The binder, a nanobody, covered a largely hydrophobic surface of a HypC/HybG/HupF family hydrogenase formation chaperone, where beta strands and their adjoining loops present aromatic and aliphatic side chains among a few polar ones. None of these designs was made or assayed, so every structure and binding outcome is a prediction.

Target: MCLAYPGKVVKIDGNDGEVDFGGFTKKVNLMLMPEIKIGDYVLVHAGFAISKTTEEDAIETLTALKEIRDAFYEERREIHKEGV

Starting binder: EVQLVESGGGVVQPGGSLRLSCAASGFISNSILLYWYRQAAGIERELIAAITLDGSAGYVDSVKGRFTISRDNSENTMYLQMNSLRAEDTGLYYCARDREGSGDPGPFNPDYLSWGQGTLVTVSS

A model of the two together, with the target as the first chain:
């Protein structure tokens, strides 16, 4: 089972899109979602937009992922500080 | 490791139809994405179609409206229906899936693909 990462479509050029993941933007293949529009929220797997989601669900998921990342980053900071 | 075997290729005149099959040696029900690629002589393989686990499909512009990808998870088989074939569709056609355990499959990491041997499609008059 693979993690799907939510993001907001900010640019579309044919099957190529740019998706904002709440602090960074990546190129994403939109071929599976020909009706997608700029401003829509999508779930991304393996570099493809695979489904549409709501802004509310996307923000909830991004917030949860940020909390996990921040906890991991804080653990790395403690390890680095102690190793100095 | 699941092996993939393509079949159904052949020689056909322009405007004709072919149906390609991709038989898997194991389950495809845990593959989120399945793909068809093709390779013309002297050119790199190109993605032409992809399909999700729930059956949503996408196509590159050059085949859209003419080709249909489908999957039958219970039979562990994927298909490509090719209609209105053109000379430029000539090439070796491969099915592919994300290789399980080949890397860290994340939303941004390119997955490592598992390939079949290919089936040859020749469109000529």

Numbering is sequential along each chain and follows no antibody scheme. At the start, the binder's I32, L33 and Y35 in CDR1 covered the target's C2, H45, F48 and I50. Framework residue L47 met target M31 and F48, and T52 in CDR2 met target L32 and I50. In CDR3, P107 lay against target Y5 and V44, and F108 against a patch formed by target Y5, F21, F24 and K26. Each round mutated the reference, meaning the best design so far, and was judged against it.

## Round 1: L33V, S56F, Y59L

Predicted binding strength for the L33V, S56F and Y59L variant was lower than for the reference. Binder L33 had rested against target H45, F48 and I50, S56 had grazed target L32, and the backbone of Y59 had hydrogen-bonded to target N15. The shorter valine may have fallen short of its partners, but the variant could not be placed reliably and no mutation was isolated.

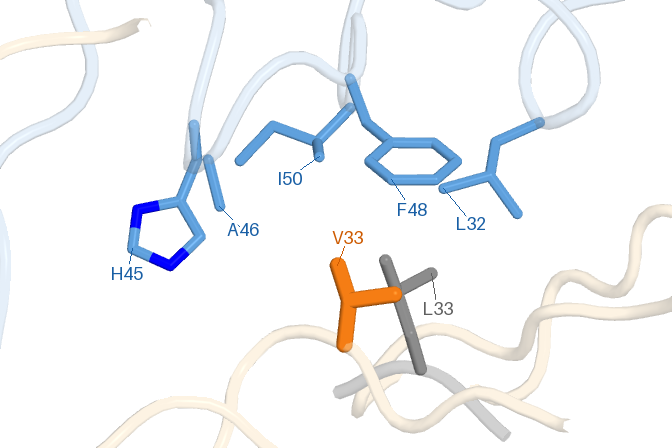
L33V is shown near target H45, F48 and I50, with the old side chain gray, the new one orange and target residues blue. Only one of the repeated predictions is pictured each time, with dashes for its possible hydrogen bonds; a bond that most other predictions lack is treated as absent in the text.

## Round 2: I32F, A50S, F108M

I32F, A50S and F108M likely made the nanobody a much looser binder. Binder I32 had contacted target C2 and H45, A50 had brushed target M31 and L32, and F108 had occupied the aromatic patch. Taking a ring away from that patch was one possible cost, though no dependable complex emerged to confirm it.

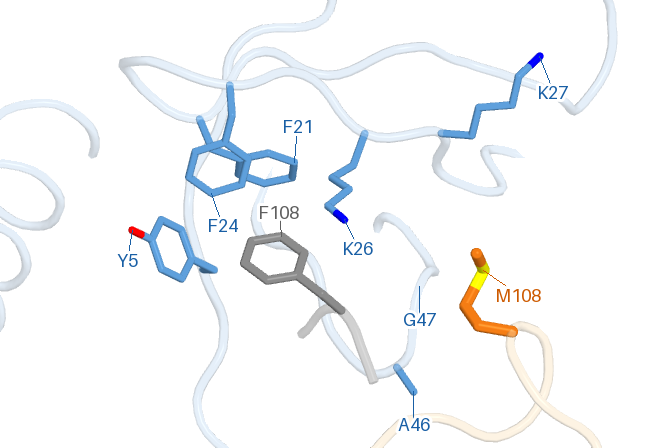
F108M is overlaid on the earlier pose, beside target Y5, F21, F24 and K26.

## Round 3: L33Y, F108W

Introduced together, L33Y and F108W were a large setback for predicted binding. Both enlarged side chains that were already well seated, L33 against target H45, F48 and I50, and F108 in the aromatic patch. Either site may have become crowded, but the new arrangement was uncertain.

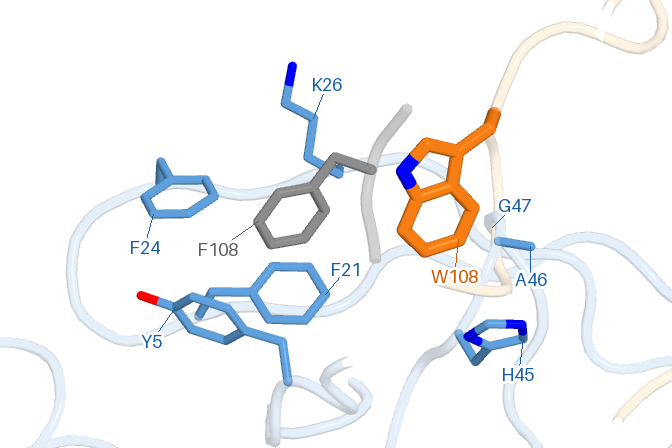
F108W is overlaid on the earlier pose, beside target Y5, F21, F24 and K26.

## Round 4: D98N

With D98N in place, the binder was predicted to bind better, and this variant became the reference. In CDR3, D98 had lightly touched target H45 and A46, while N98 grazed only A46. These contacts did not explain the gain. Asparagine keeps aspartate's shape without its charge, so it may have been easier to shield from water.

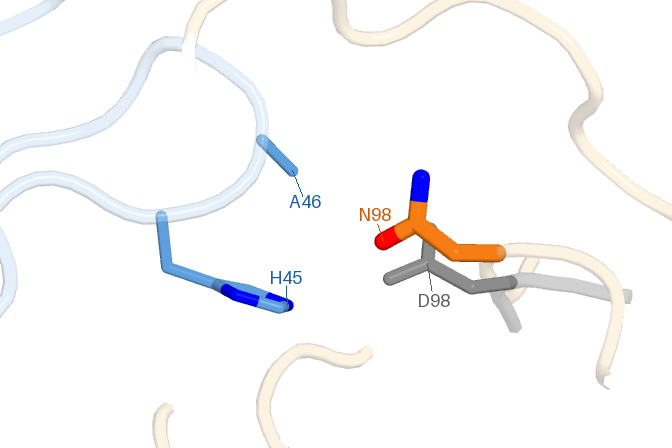
D98N is shown beside target H45 and A46.

## Round 5: F108Y

F108Y left computed affinity about the same and was not kept. The ring moved from the aromatic patch to target F48. Binder P107 lost its contact with target Y5 and its backbone hydrogen bond to target G47, which bonded to binder G106 instead. CDR3 appeared to have traded one arrangement for another of similar value.

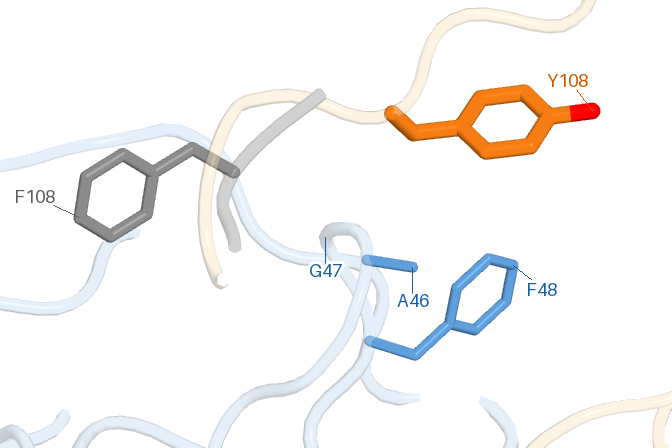
F108Y is shown near target A46, G47 and F48, with the old binder overlaid on the new pose.

## Round 6: L33M, G58A, Y59Q

For L33M, G58A and Y59Q, the predicted consequence for complex formation was a large loss. Binder L33 had sat against target H45, F48 and I50, while G58 had skimmed target M31 and L32, and Y59 by now only brushed target N15 and M31. A more flexible chain at 33 or an added methyl at 58 could have spoiled the fit, but no trustworthy structure distinguished these possibilities.

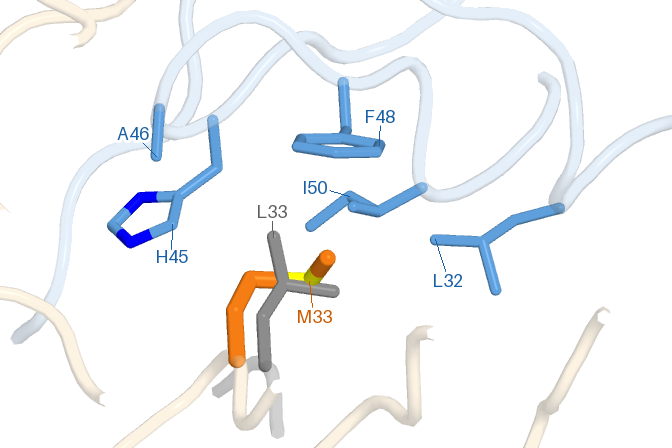
L33M is shown near target H45, F48 and I50.

## Round 7: S56T, F108H

Modelled binding strength for the S56T and F108H variant was higher, and both mutations joined the reference. Binder T56, like the serine, only grazed target L32. H108 left the aromatic patch for target F48, binder P105 replaced P107 against target Y5, and P107 lost its backbone bond to target G47. Histidine's small, polar ring may have suited the site beside F48, though neither mutation was tested alone.

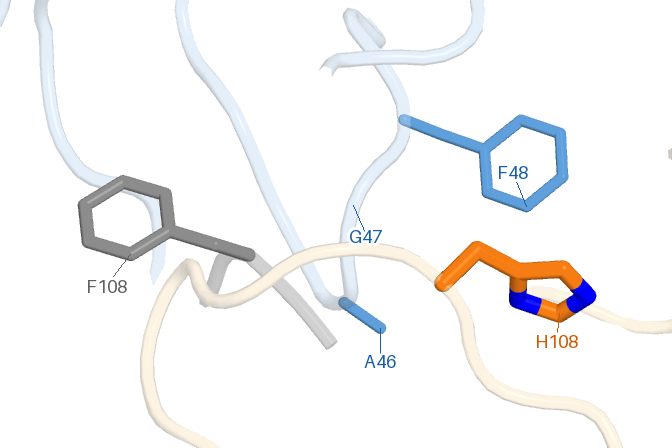
F108H is shown near target A46, G47 and F48, with the old binder overlaid on the new pose.

## Round 8: I32L, H108F

I32L and H108F were predicted to make a looser binder. Binder L32 kept the contact with target H45 and added I50. F108 returned to the aromatic patch, and P107 regained target Y5 from P105, along with its bond to target G47. The restored contacts did not account for the decline, which either mutation could have caused.

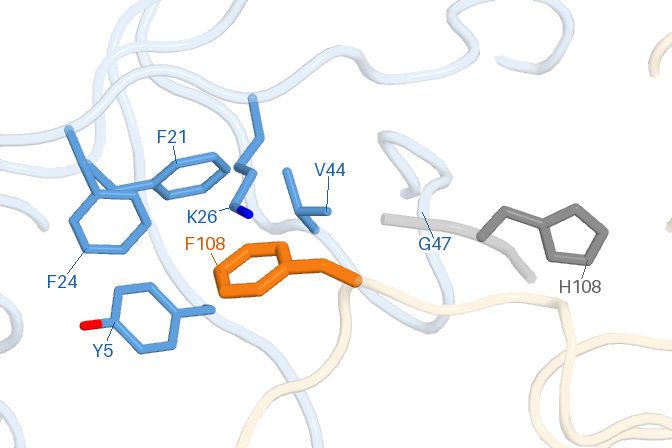
H108F is shown near target Y5, F21, F24 and K26, with the old binder overlaid on the new pose.

## Round 9: G58S, G103M

In this binder, G58S and G103M were a major setback for modelled binding. Binder G58 had lightly met target M31 and L32, whereas G103 in CDR3 had no lasting contact. That suggested a lack of room at 58, although the variant's position on the target was unresolved.

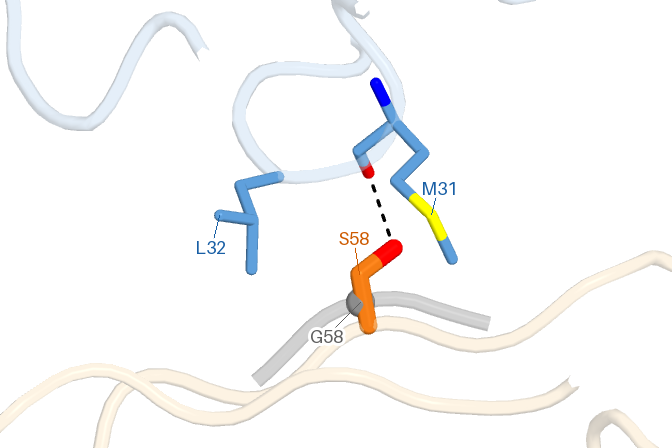
G58S is shown beside target M31 and L32.

## Round 10: I32L

With I32L alone, the binder was expected to bind worse. Leucine reached target C2 and I50 as well as H45, isoleucine's partner, so the contacts offered no explanation. The result did suggest that I32L could have caused the decline in round 8 without any help from H108F.

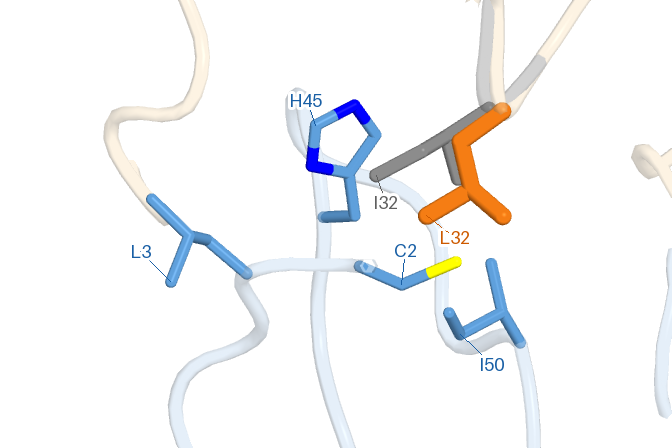
I32L is shown near target C2, H45 and I50.

## Round 11: T56F

T56F compromised the predicted affinity. Both side chains at this CDR2 position made only glancing contact with target L32. The ring may have added exposed hydrophobic bulk without finding a surface to bury it against.

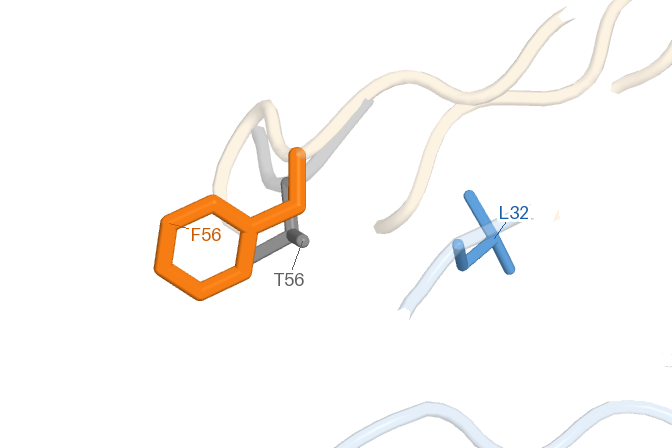
T56F is shown beside target L32.

## Round 12: G58F

The computed effect of G58F on complex formation was a large loss, with no reliable placement of the binder. Glycine had lain just within reach of target M31 and L32. Having no side chain probably let CDR2 approach that loop closely, which would also fit the losses in variants carrying alanine or serine here.

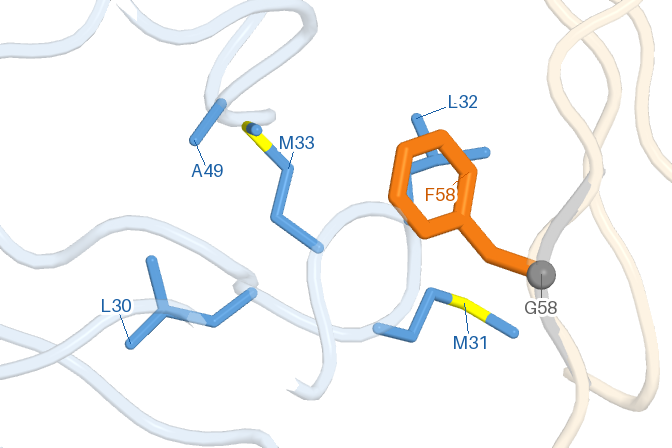
G58F is overlaid on the earlier pose, near target L30, M31, L32 and M33.

## Round 13: G106F

Predicted binding strength for G106F seemed level with the reference, which was retained. Binder G106 had made a backbone hydrogen bond to target G47, whereas F106 lay against target F21, K26 and V44. Binder D104 gained a hydrogen bond to the backbone of target A46, but P105 lost target Y5. The gains and losses may have cancelled.

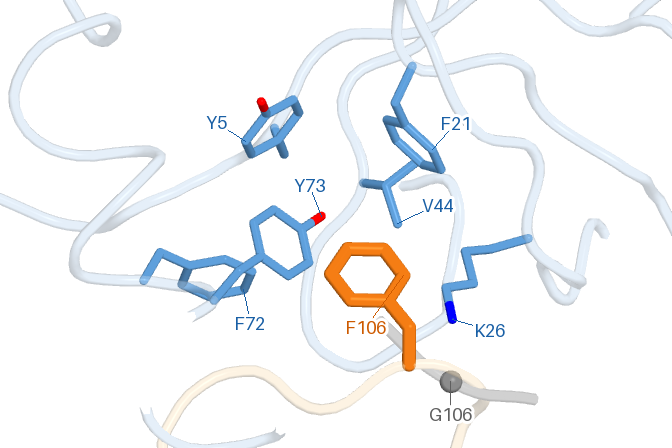
G106F is shown near target Y5, F21, K26 and V44.

## Round 14: I32Y, G106Y, P107Q

I32Y, G106Y and P107Q were predicted to make a tighter binder, and all three entered the reference. Binder Y32 extended from target H45 to C2 and I50, while L33 and T52 lost touch with I50. Y106 filled the target patch of Y5, F21, F24 and K26, and Q107 settled against K26, which proline had only brushed. The backbone of binder P105 hydrogen-bonded to target A46 and G47, the latter previously G106's partner.

CDR3 now had rings on both the aromatic patch and target F48, sites that residue 108 had served only one at a time. That plausibly helped, but the credit belonged to the combination.

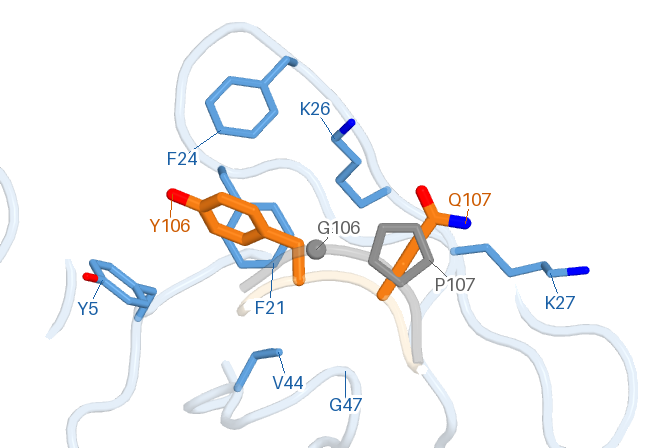
G106Y and P107Q are shown near target Y5, F21, F24 and K26.

## Round 15: T56F, A57E, H108L

Together, T56F, A57E and H108L were a severe setback for predicted binding. Binder L108 kept the contact with target F48 and added a backbone hydrogen bond to target A46. F56 still grazed target L32, and E57 brushed target M31 as well as L32. T56F had already been unfavorable alone, and a charge beside that hydrophobic loop or the missing ring at 108 may have deepened the loss.

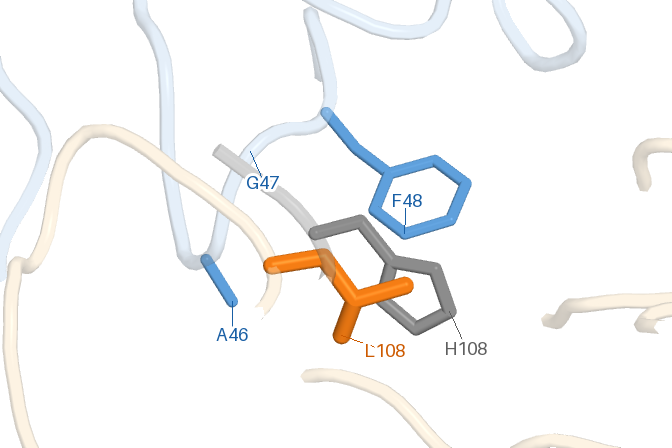
H108L is shown beside target A46, G47 and F48.

## Round 16: Y32R, Y35W, T52S

With Y32R, Y35W and T52S in place, the binder was predicted to bind far worse, and its orientation was unclear. Binder Y32 had covered target C2, H45 and I50, Y35 had met target F48, and T52 had met target L32. New charge at 32, extra bulk at 35 or the lost methyl at 52 could each have disturbed that packing.

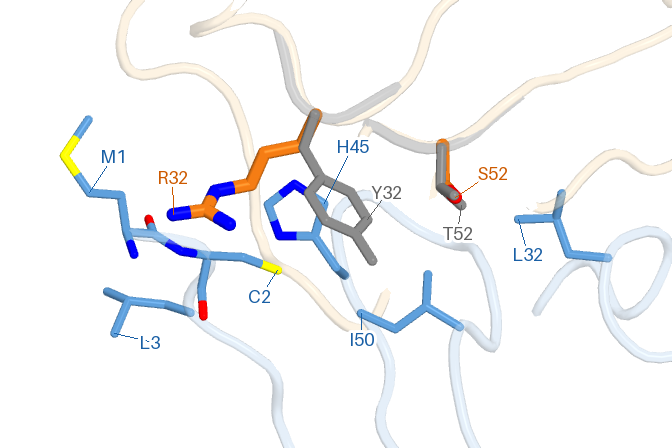
Y32R and T52S are overlaid on the earlier pose, near target C2, L32, H45 and I50.

## Round 17: T52I

T52I roughly conserved the modelled affinity and was not carried forward. Both residues rested against target L32. Their shared beta-branched shape may have mattered more than threonine's hydroxyl.

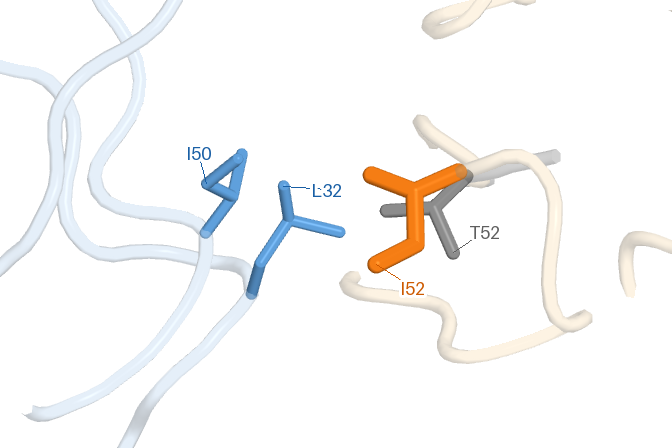
T52I is shown beside target L32 and I50.

## Round 18: Y32W, G58V

For Y32W and G58V, the predicted consequence was a large loss in binding, without a well-defined complex. Tryptophan may have been too large for tyrosine's place against target C2, H45 and I50. Valine beside target M31 and L32 was also suspect, since every variant replacing binder G58 had fared much worse.

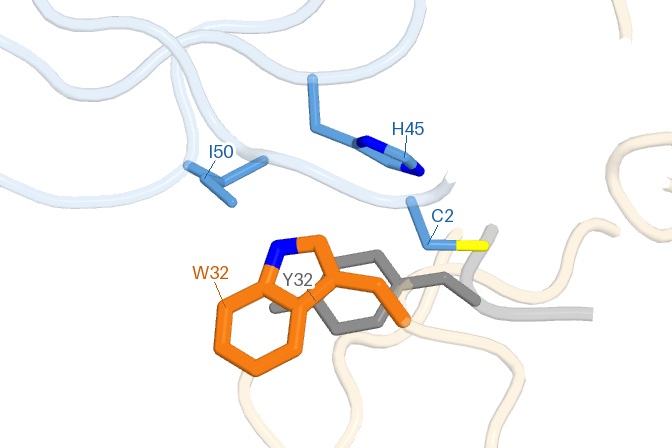
Y32W is shown near target C2, H45 and I50.

## Round 19: L33V

Computed binding strength for L33V was lower than for the reference. Binder L33 had pressed against target H45 and F48, whereas valine only grazed H45. Leucine's extra carbon apparently supplied the reach to meet both rings.

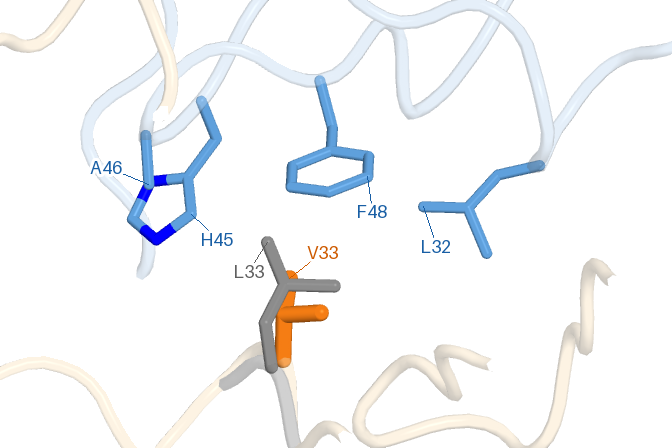
L33V is shown near target L32, H45, A46 and F48.

## The final design

The round 14 design was the best overall, carrying I32Y, S56T, D98N, G106Y, P107Q and F108H. It was predicted to bind far better than the start, with moderate confidence in its modelled interface.

Final binder: EVQLVESGGGVVQPGGSLRLSCAASGFISNSYLLYWYRQAAGIERELIAAITLDGTAGYVDSVKGRFTISRDNSENTMYLQMNSLRAEDTGLYYCARNREGSGDPYQHNPDYLSWGQGTLVTVSS

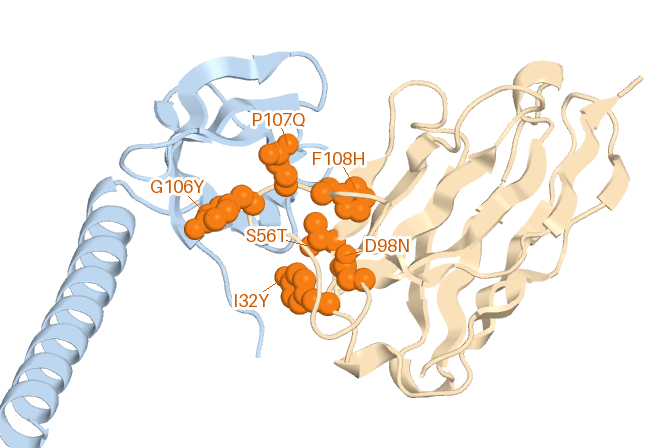
The final complex shows the target in pale blue and the binder in pale orange, with side chains that differ from the start as orange spheres.

## What the target wants

The predictions favored covering two parts of the target together. Around target C2, H45, F48 and I50, the best binder used tyrosines at 32 and 35, leucines at 33 and 47, and histidine at 108. At the target's Y5, F21, F24 and K26 patch, it used tyrosine at 106, flanked by Q107 and by P105, whose backbone bonded to target A46 and G47. Y32, Y106, Q107 and H108 were supported only in combinations, and phenylalanine alone at 106 brought no gain.

Beside target M31 and L32, the predictions favored a compact CDR2, with glycine at 58, a small residue at 56, and threonine or isoleucine at 52. Neutral asparagine was preferred to aspartate at binder position 98. The changes most clearly disfavored were shortening binder L33 to valine, placing leucine at 32 or phenylalanine at 56 and, above all, adding a side chain at 58.